# Side-chain requirements of a minibinder for a *Rhodosorus marinus* protein

The target is a polysaccharide biosynthesis domain-containing protein from *Rhodosorus marinus*.

Target sequence: MGSGKGGIIRGNAKKMADMENYENAEGLEMSWATEAMGFADRHWDLLTGLQDAKKMKVTSADAELYAAFRAAFPDLNVNVIDEEQMKSKEGKAKWRAFLDGFVKRYVEDDFNFGTLLRVDSSGKYEESNTTLVPRGQFYVIEIARNLEGFNVEL

Starting minibinder sequence: MEIREAVRDGFRIRVDEDEEGGIRYKLTVRYRSPDGKLYIVFEIETSDPFLLKILAEAIEMIIDELLYLQ

Computed backbone of the complex, before any changes:
Amino acid sequence: MGSGKGGIIRGNAKKMADMENYENAEGLEMSWATEAMGFADRHWDLLTGLQDAKKMKVTSADAELYAAFRAAFPDLNVNVIDEEQMKSKEGKAKWRAFLDGFVKRYVEDDFNFGTLLRVDSSGKYEESNTTLVPRGQFYVIEIARNLEGFNVEL
Amino acid sequence: MEIREAVRDGFRIRVDEDEEGGIRYKLTVRYRSPDGKLYIVFEIETSDPFLLKILAEAIEMIIDELLYLQ
Repeated sequence: MGSGKGGIIRGNAKKMADMENYENAEGLEMSWATEAMGFADRHWDLLTGLQDAKKMKVTSADAELYAAFRAAFPDLNVNVIDEEQMKSKEGKAKWRAFLDGFVKRYVEDDFNFGTLLRVDSSGKYEESNTTLVPRGQFYVIEIARNLEGFNVEL
Repeated sequence: MEIREAVRDGFRIRVDEDEEGGIRYKLTVRYRSPDGKLYIVFEIETSDPFLLKILAEAIEMIIDELLYLQ
């Protein structure tokens, strides 16, 4: 579990809605990128150091999250992510409903952190093979990748 | 990275690139309120395309939350 203090994205959305002048926010947004890159580095170290991805725990409730995920998304390709389907208005709405209505109760307060997800599970973290997603979405996809055998020895 | 532009409920997200002396990227987010007033919400320049991608996508997620809270 991460240390989670609540939804950073939601907190910052409220801050932006309330601010009249939002110039020179560079330092704050650089912190977001640094944290996302650091999290990806730690995940990559774990993946490359682990001999059996099926035994890797992502959360304290991996089995329950996986069952719910596949019930909601029976045919979603977790090996190679369809970014267009995921980022469409319809895709975002479906993911939000799933994450808010189910995943949140199993994941601590870091649920809404922006988190780097590898698009192709056979590749490494790099600019061309990443997309930013809510932390809860990262969890269920990577749990599925572990259990379905897509996080093979990297 | 290519030039990108997204317009959503008064927000405009634009990425421009300049190739002289090395590639530099400028990410600009503007908001036009319903009364027509224009705000520059966020602006950054960087030569790091990975940093640029992360920031642009984080801004999109924040805007999604703003629209959801409506």

All structures and outcomes described here are computational predictions, evaluated at the interface, and none is measured.

## The binder helix and its neighboring strands

The variant R8I/F50Y/K53E/D64N greatly reduces predicted binding relative to its parent, the best design so far, and cannot be placed reliably on the target. In the parent, binder F50 lies against target M37 and L116, K53 hydrogen-bonds to the backbone of target E127 and T130, and D64 pairs with target K92. Removing the R8 charge might ease repulsion from K92, but K53E brings an acid toward acidic E127. The individual effects cannot be separated.

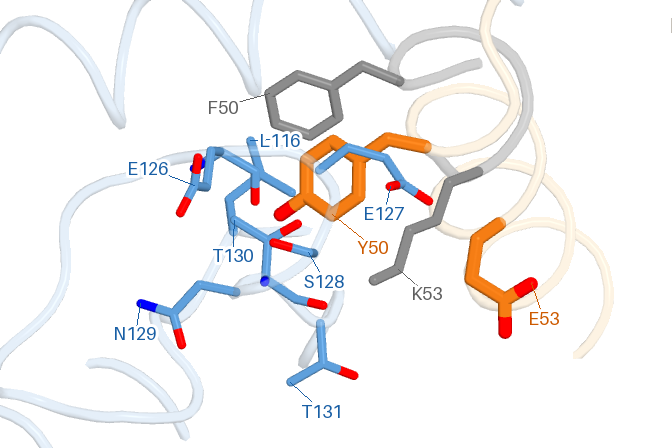
F50Y/K53E laid onto the parent's pose near target L116, E126, E127 and T130, with old side chains gray, new ones orange and target residues blue. Only one of the repeated predictions is pictured each time, with dashes for its possible hydrogen bonds; the text counts only contacts that most of the models share.

E2V/L66A is predicted to be roughly neutral and is not retained. Binder position 2, in a loop, makes no persistent contact with either side chain. Helical L66 covers target A13, M16 and A17, whereas alanine only grazes A13, suggesting that this patch contributes little.

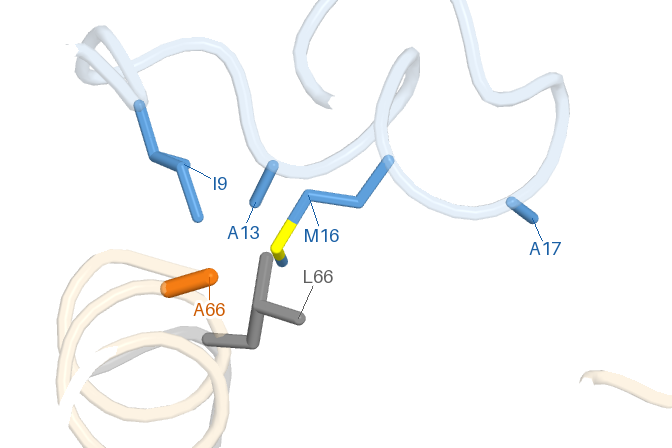
L66A beside target A13, M16 and A17.

With F42S/M61L, predicted binding is improved, and this variant becomes the parent. On the strand, serine largely gives up the contact of F42 with target E29. On the helix, leucine keeps target I9, L132 and V133 but loses G114 and P134. A polar group may suit the acidic neighbor, and leucine is less flexible than methionine, but neither substitution can be credited alone.

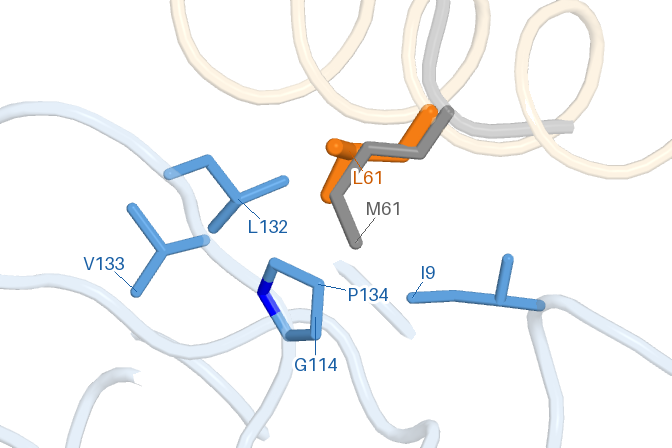
M61L among target I9, G114, L132, V133 and P134.

E43V/I63P is strongly disfavored by the calculation, which finds no dependable binding mode. Binder E43 and I63 only skim target E26 and M16, respectively. Since little direct contact is at stake, a plausible cause is proline distorting the binding helix.

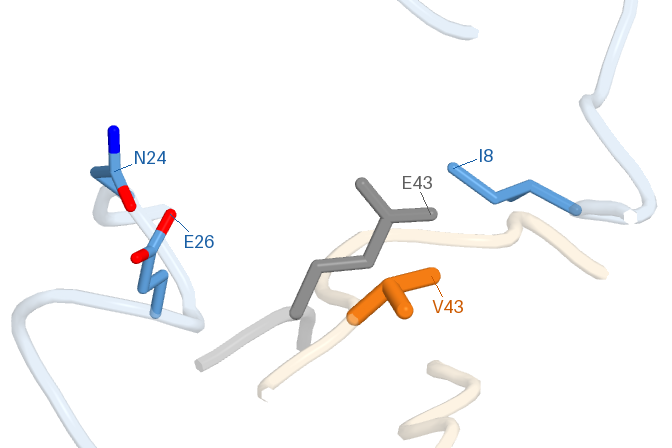
E43V near target N24 and E26.

L51V is computed to be favorable and is carried forward. Leucine contacts target M30, while the shorter valine meets both M30 and A33. Binder F50 also regains contact with target M37, and E57 forms a salt bridge to target K87, although L55 leaves target E29. The smaller side chain may let the helix settle more snugly.

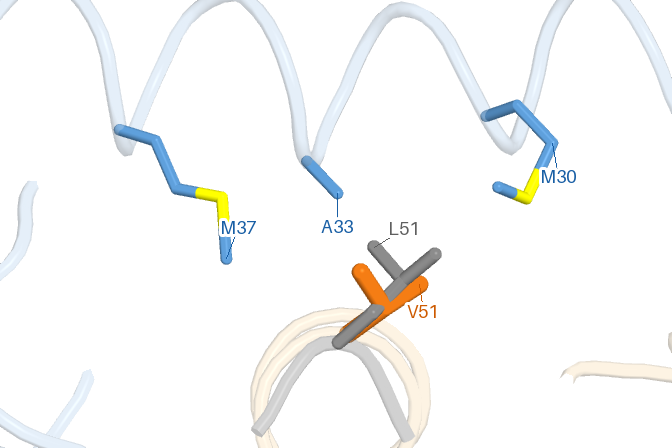
L51V facing target M30, A33 and M37.

## The helix core and its flanking contacts

Predicted binding is reduced by I62A. Binder I62 reaches target I9, N12, A13, M16 and W32, of which alanine retains only N12. A new backbone hydrogen bond between binder V41 and target Y22 apparently cannot compensate for the vacated, largely nonpolar pocket.

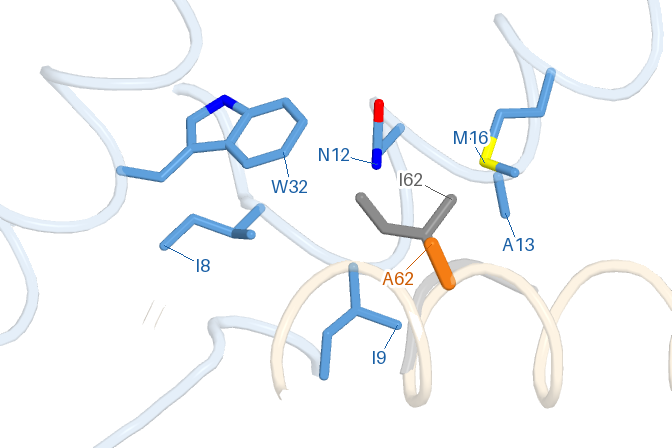
I62A surrounded by target I9, N12, A13, M16 and W32.

L61V/Y68S is predicted to be highly deleterious, leaving the complex poorly defined. In the parent, L61 meets target I9, L132 and V133, while Y68 rests against target R96 and hydrogen-bonds to D100. Both replacements are shorter and may fall short of these partners.

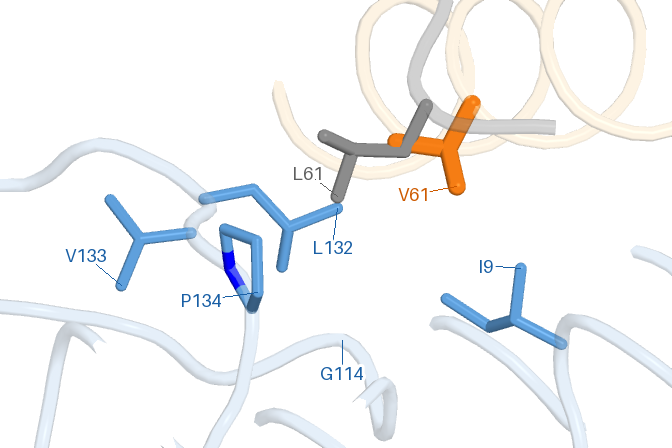
L61V near target I9, L132 and V133.

Y31E/F50I also sharply reduces predicted binding, with no reliable placement. The substitutions remove the binder's aromatic rings from target M19 and from the site around target M37 and L116, respectively. Either a charge beside methionine or the altered shape at position 50 could be responsible.

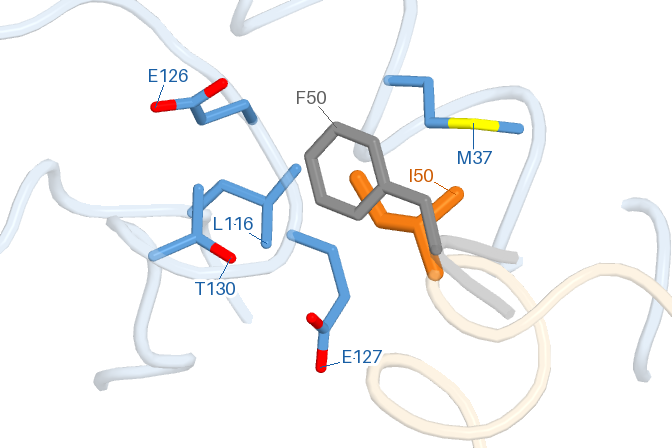
F50I beside target M37, L116, E126, E127 and T130.

The calculation disfavors L61Y. Tyrosine keeps target I9 and V133, loses L132 and extends to K87, K92 and P134, while binder D64 no longer nestles against K92. The ring seems too large for the space leucine occupies, so reaching additional residues does not ensure a better fit.

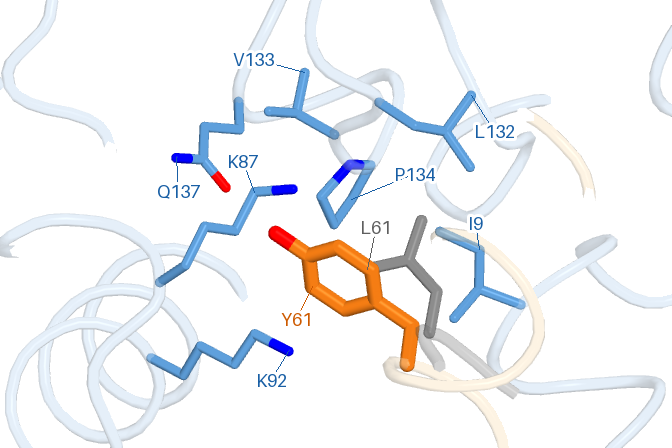
L61Y among target I9, K87, K92, L132, V133 and P134.

Y39H/E57H/D64E/E65N is computed to be very unfavorable, and its orientation on the target is uncertain. In the parent, Y39 contacts target M19 and E20, and the binder's acids form salt bridges with the target: E57 with K87, D64 with K92, and E65 with R10 and R96. Removing two of these charges may weaken that complementarity, though no substitution is isolated.

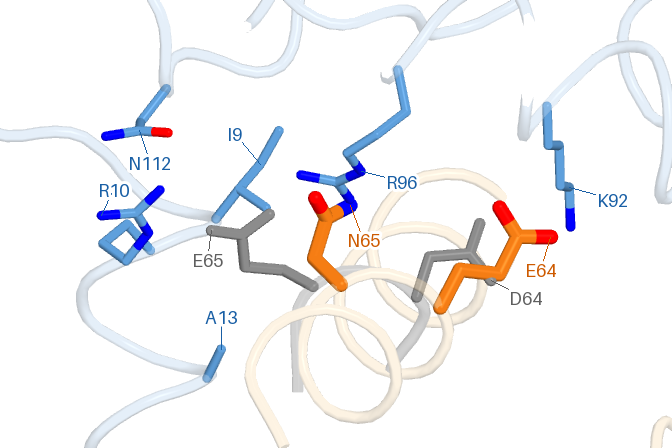
E65N/D64E laid onto the parent's pose near target R10, K92 and R96.

## Aromatic side chains on the sheet and helix

F11L/Y68F reduces predicted binding. On the binder sheet, leucine loses the contacts of F11 with target M16 and M19. On the helix, phenylalanine lacks the hydroxyl that bonds Y68 to target D100 and only brushes R96. Either loss could contribute.

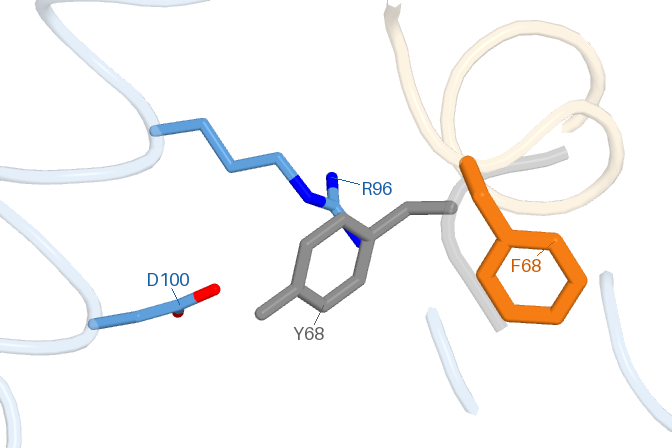
Y68F beside target R96 and D100.

Y31F is predicted to be deleterious. Only a hydroxyl is removed, yet this strand residue loses steady contact with target M19, and binder V51 parts from target A33. The hydroxyl may help position the ring, but no hydrogen bond to the target accounts for the result.

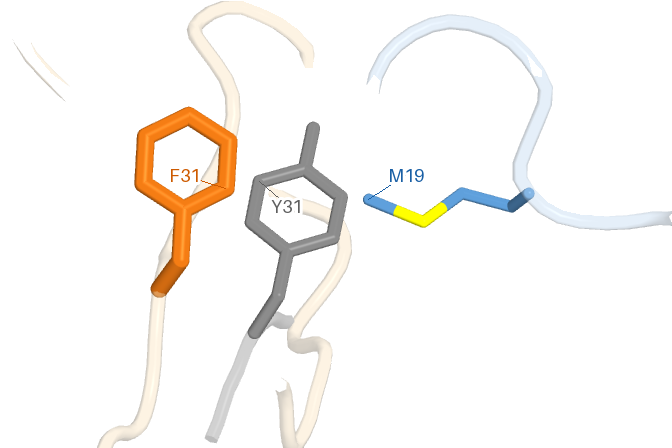
Y31F near target M19.

L61W is likewise computed to be unfavorable. Tryptophan keeps target I9 but trades L132 and V133 for N112, F113, G114 and P134. Binder V51 and L55 lose target A33, and I62 loses target N12, suggesting that the bulky ring shifts the helix.

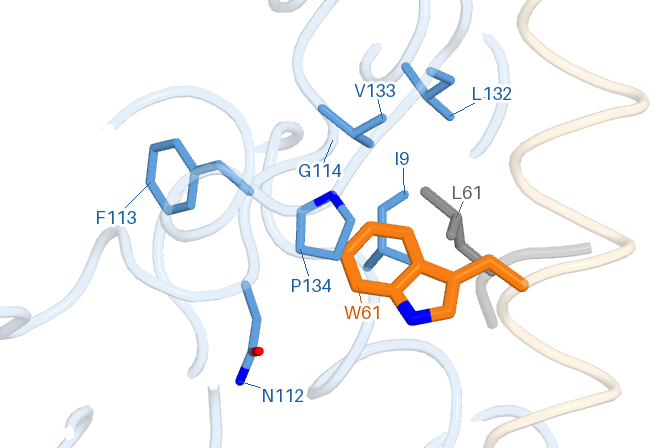
L61W among target I9, N112, F113, G114, L132, V133 and P134.

For F50N/E57W, predicted binding is greatly reduced and no credible complex emerges. Asparagine puts a small polar group where F50 meets target M37 and L116. Tryptophan can reproduce neither the salt bridge of E57 to target K87 nor, probably, its hydrogen bond to the L132 backbone. Their shares of the loss are unresolved.

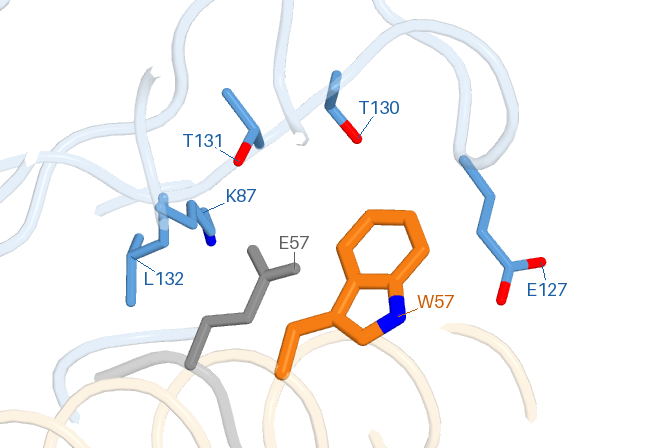
E57W near target K87, T130, T131 and L132.

V51F/L61W is strongly disfavored, and the binder's position is again uncertain. The penalty exceeds that of L61W alone, implicating V51F in this combination. A ring probably crowds target M30 and A33, consistent with the earlier preference for valine over leucine.

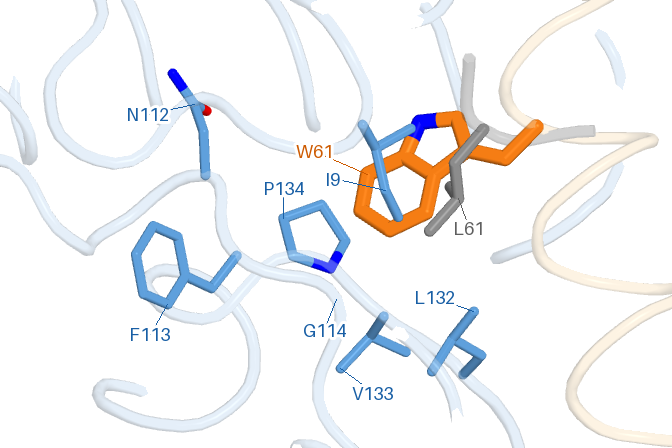
L61W, from the double variant, near target I9, G114, L132 and V133.

## The methionine patches and the target strand

The calculation disfavors F11L/E43N/L61M/D64Y. Binder L11 again loses target M16 and M19, and Y31, Y39 and V41 also shed contacts with these methionines. N43 gives up a marginal contact with target E29. M61 retains leucine's partners and adds target P134, while Y64 still touches target K92 but cannot form a salt bridge. The lost sheet contacts and ion pair are both plausible causes.

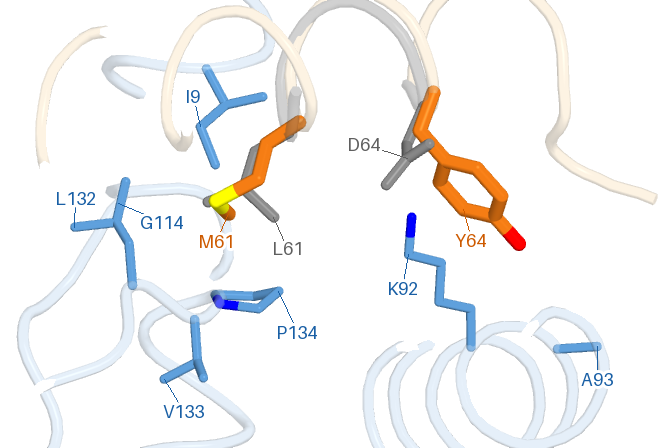
L61M/D64Y near target I9, K92, L132, V133 and P134.

F50D is predicted to be severely deleterious and yields no trustworthy arrangement. Aspartate removes the ring from target M37, L116 and T130 and introduces negative charge near E126 and E127. This single substitution supports a need for nonpolar bulk here, in keeping with the other variants at position 50.

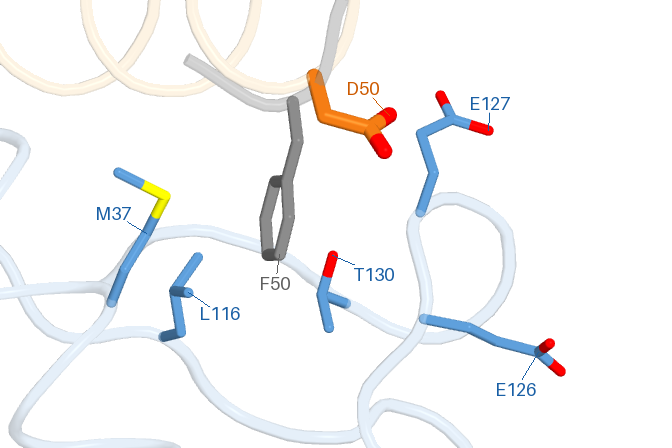
F50D beside target M37, L116, E126, E127 and T130.

V41I/E57Q/A58Q/I59F improves predicted binding and is retained. Binder I41 keeps target M16, M19 and Y22 and adds a backbone hydrogen bond to N24. Q57 gives up the salt bridge to target K87 but preserves the bond to the L132 backbone. Q58 reaches beyond target W32 to I8 and L132, and F59 lies against target E29 and W32, which isoleucine scarcely reached. Although binder I62 loses target I9, fuller coverage around W32 may explain the gain, which belongs to the group as a whole.

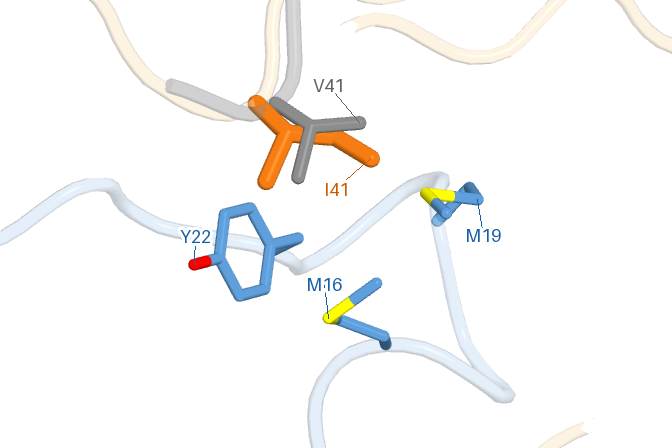
V41I against target M16, M19 and Y22.

## What the target asks of a binder

The best design combines F42S/M61L, L51V and V41I/E57Q/A58Q/I59F. Its interface is modelled with confidence, and its predicted binding is much improved over the start.

Final sequence: MEIREAVRDGFRIRVDEDEEGGIRYKLTVRYRSPDGKLYIISEIETSDPFVLKILAQQFELIIDELLYLQ

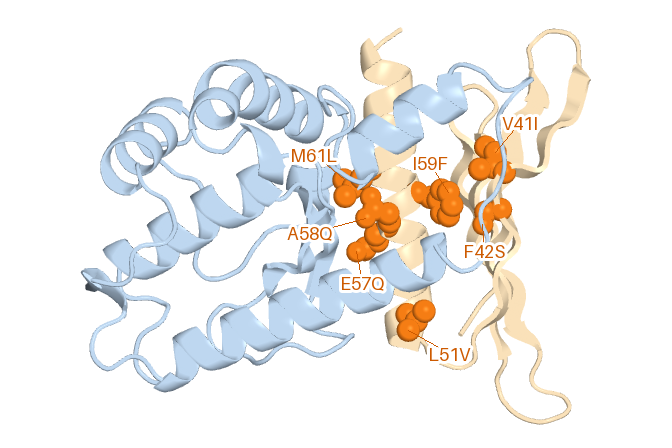
The final complex, with the target pale blue, the binder pale orange and side chains that differ from the start as orange spheres.

The predictions favor a binder helix with closely fitted nonpolar side chains: phenylalanine at 50 against target M37 and L116, a small valine at 51 against M30 and A33, leucine at 61 against I9, L132 and V133, and isoleucine at 62 between M16 and W32. Binder Q58 and F59 extend the coverage of target W32, though they are supported only jointly. On the binder sheet, Y31 and probably F11 are preferred over the target's M16 and M19 patch.

Around this core, the favored designs keep hydrogen bonds from binder K53 and Q57 to the target backbone, acids at binder 64 and 65 facing target K92 and R96, and Y68 beside R96, although none is tested alone. Charge at binder 57 and bulk at 66 appear dispensable. The calculations argue against an acid at 50, large rings at 61 and truncation at 62 and, less directly, against a ring at 51 or proline within the helix.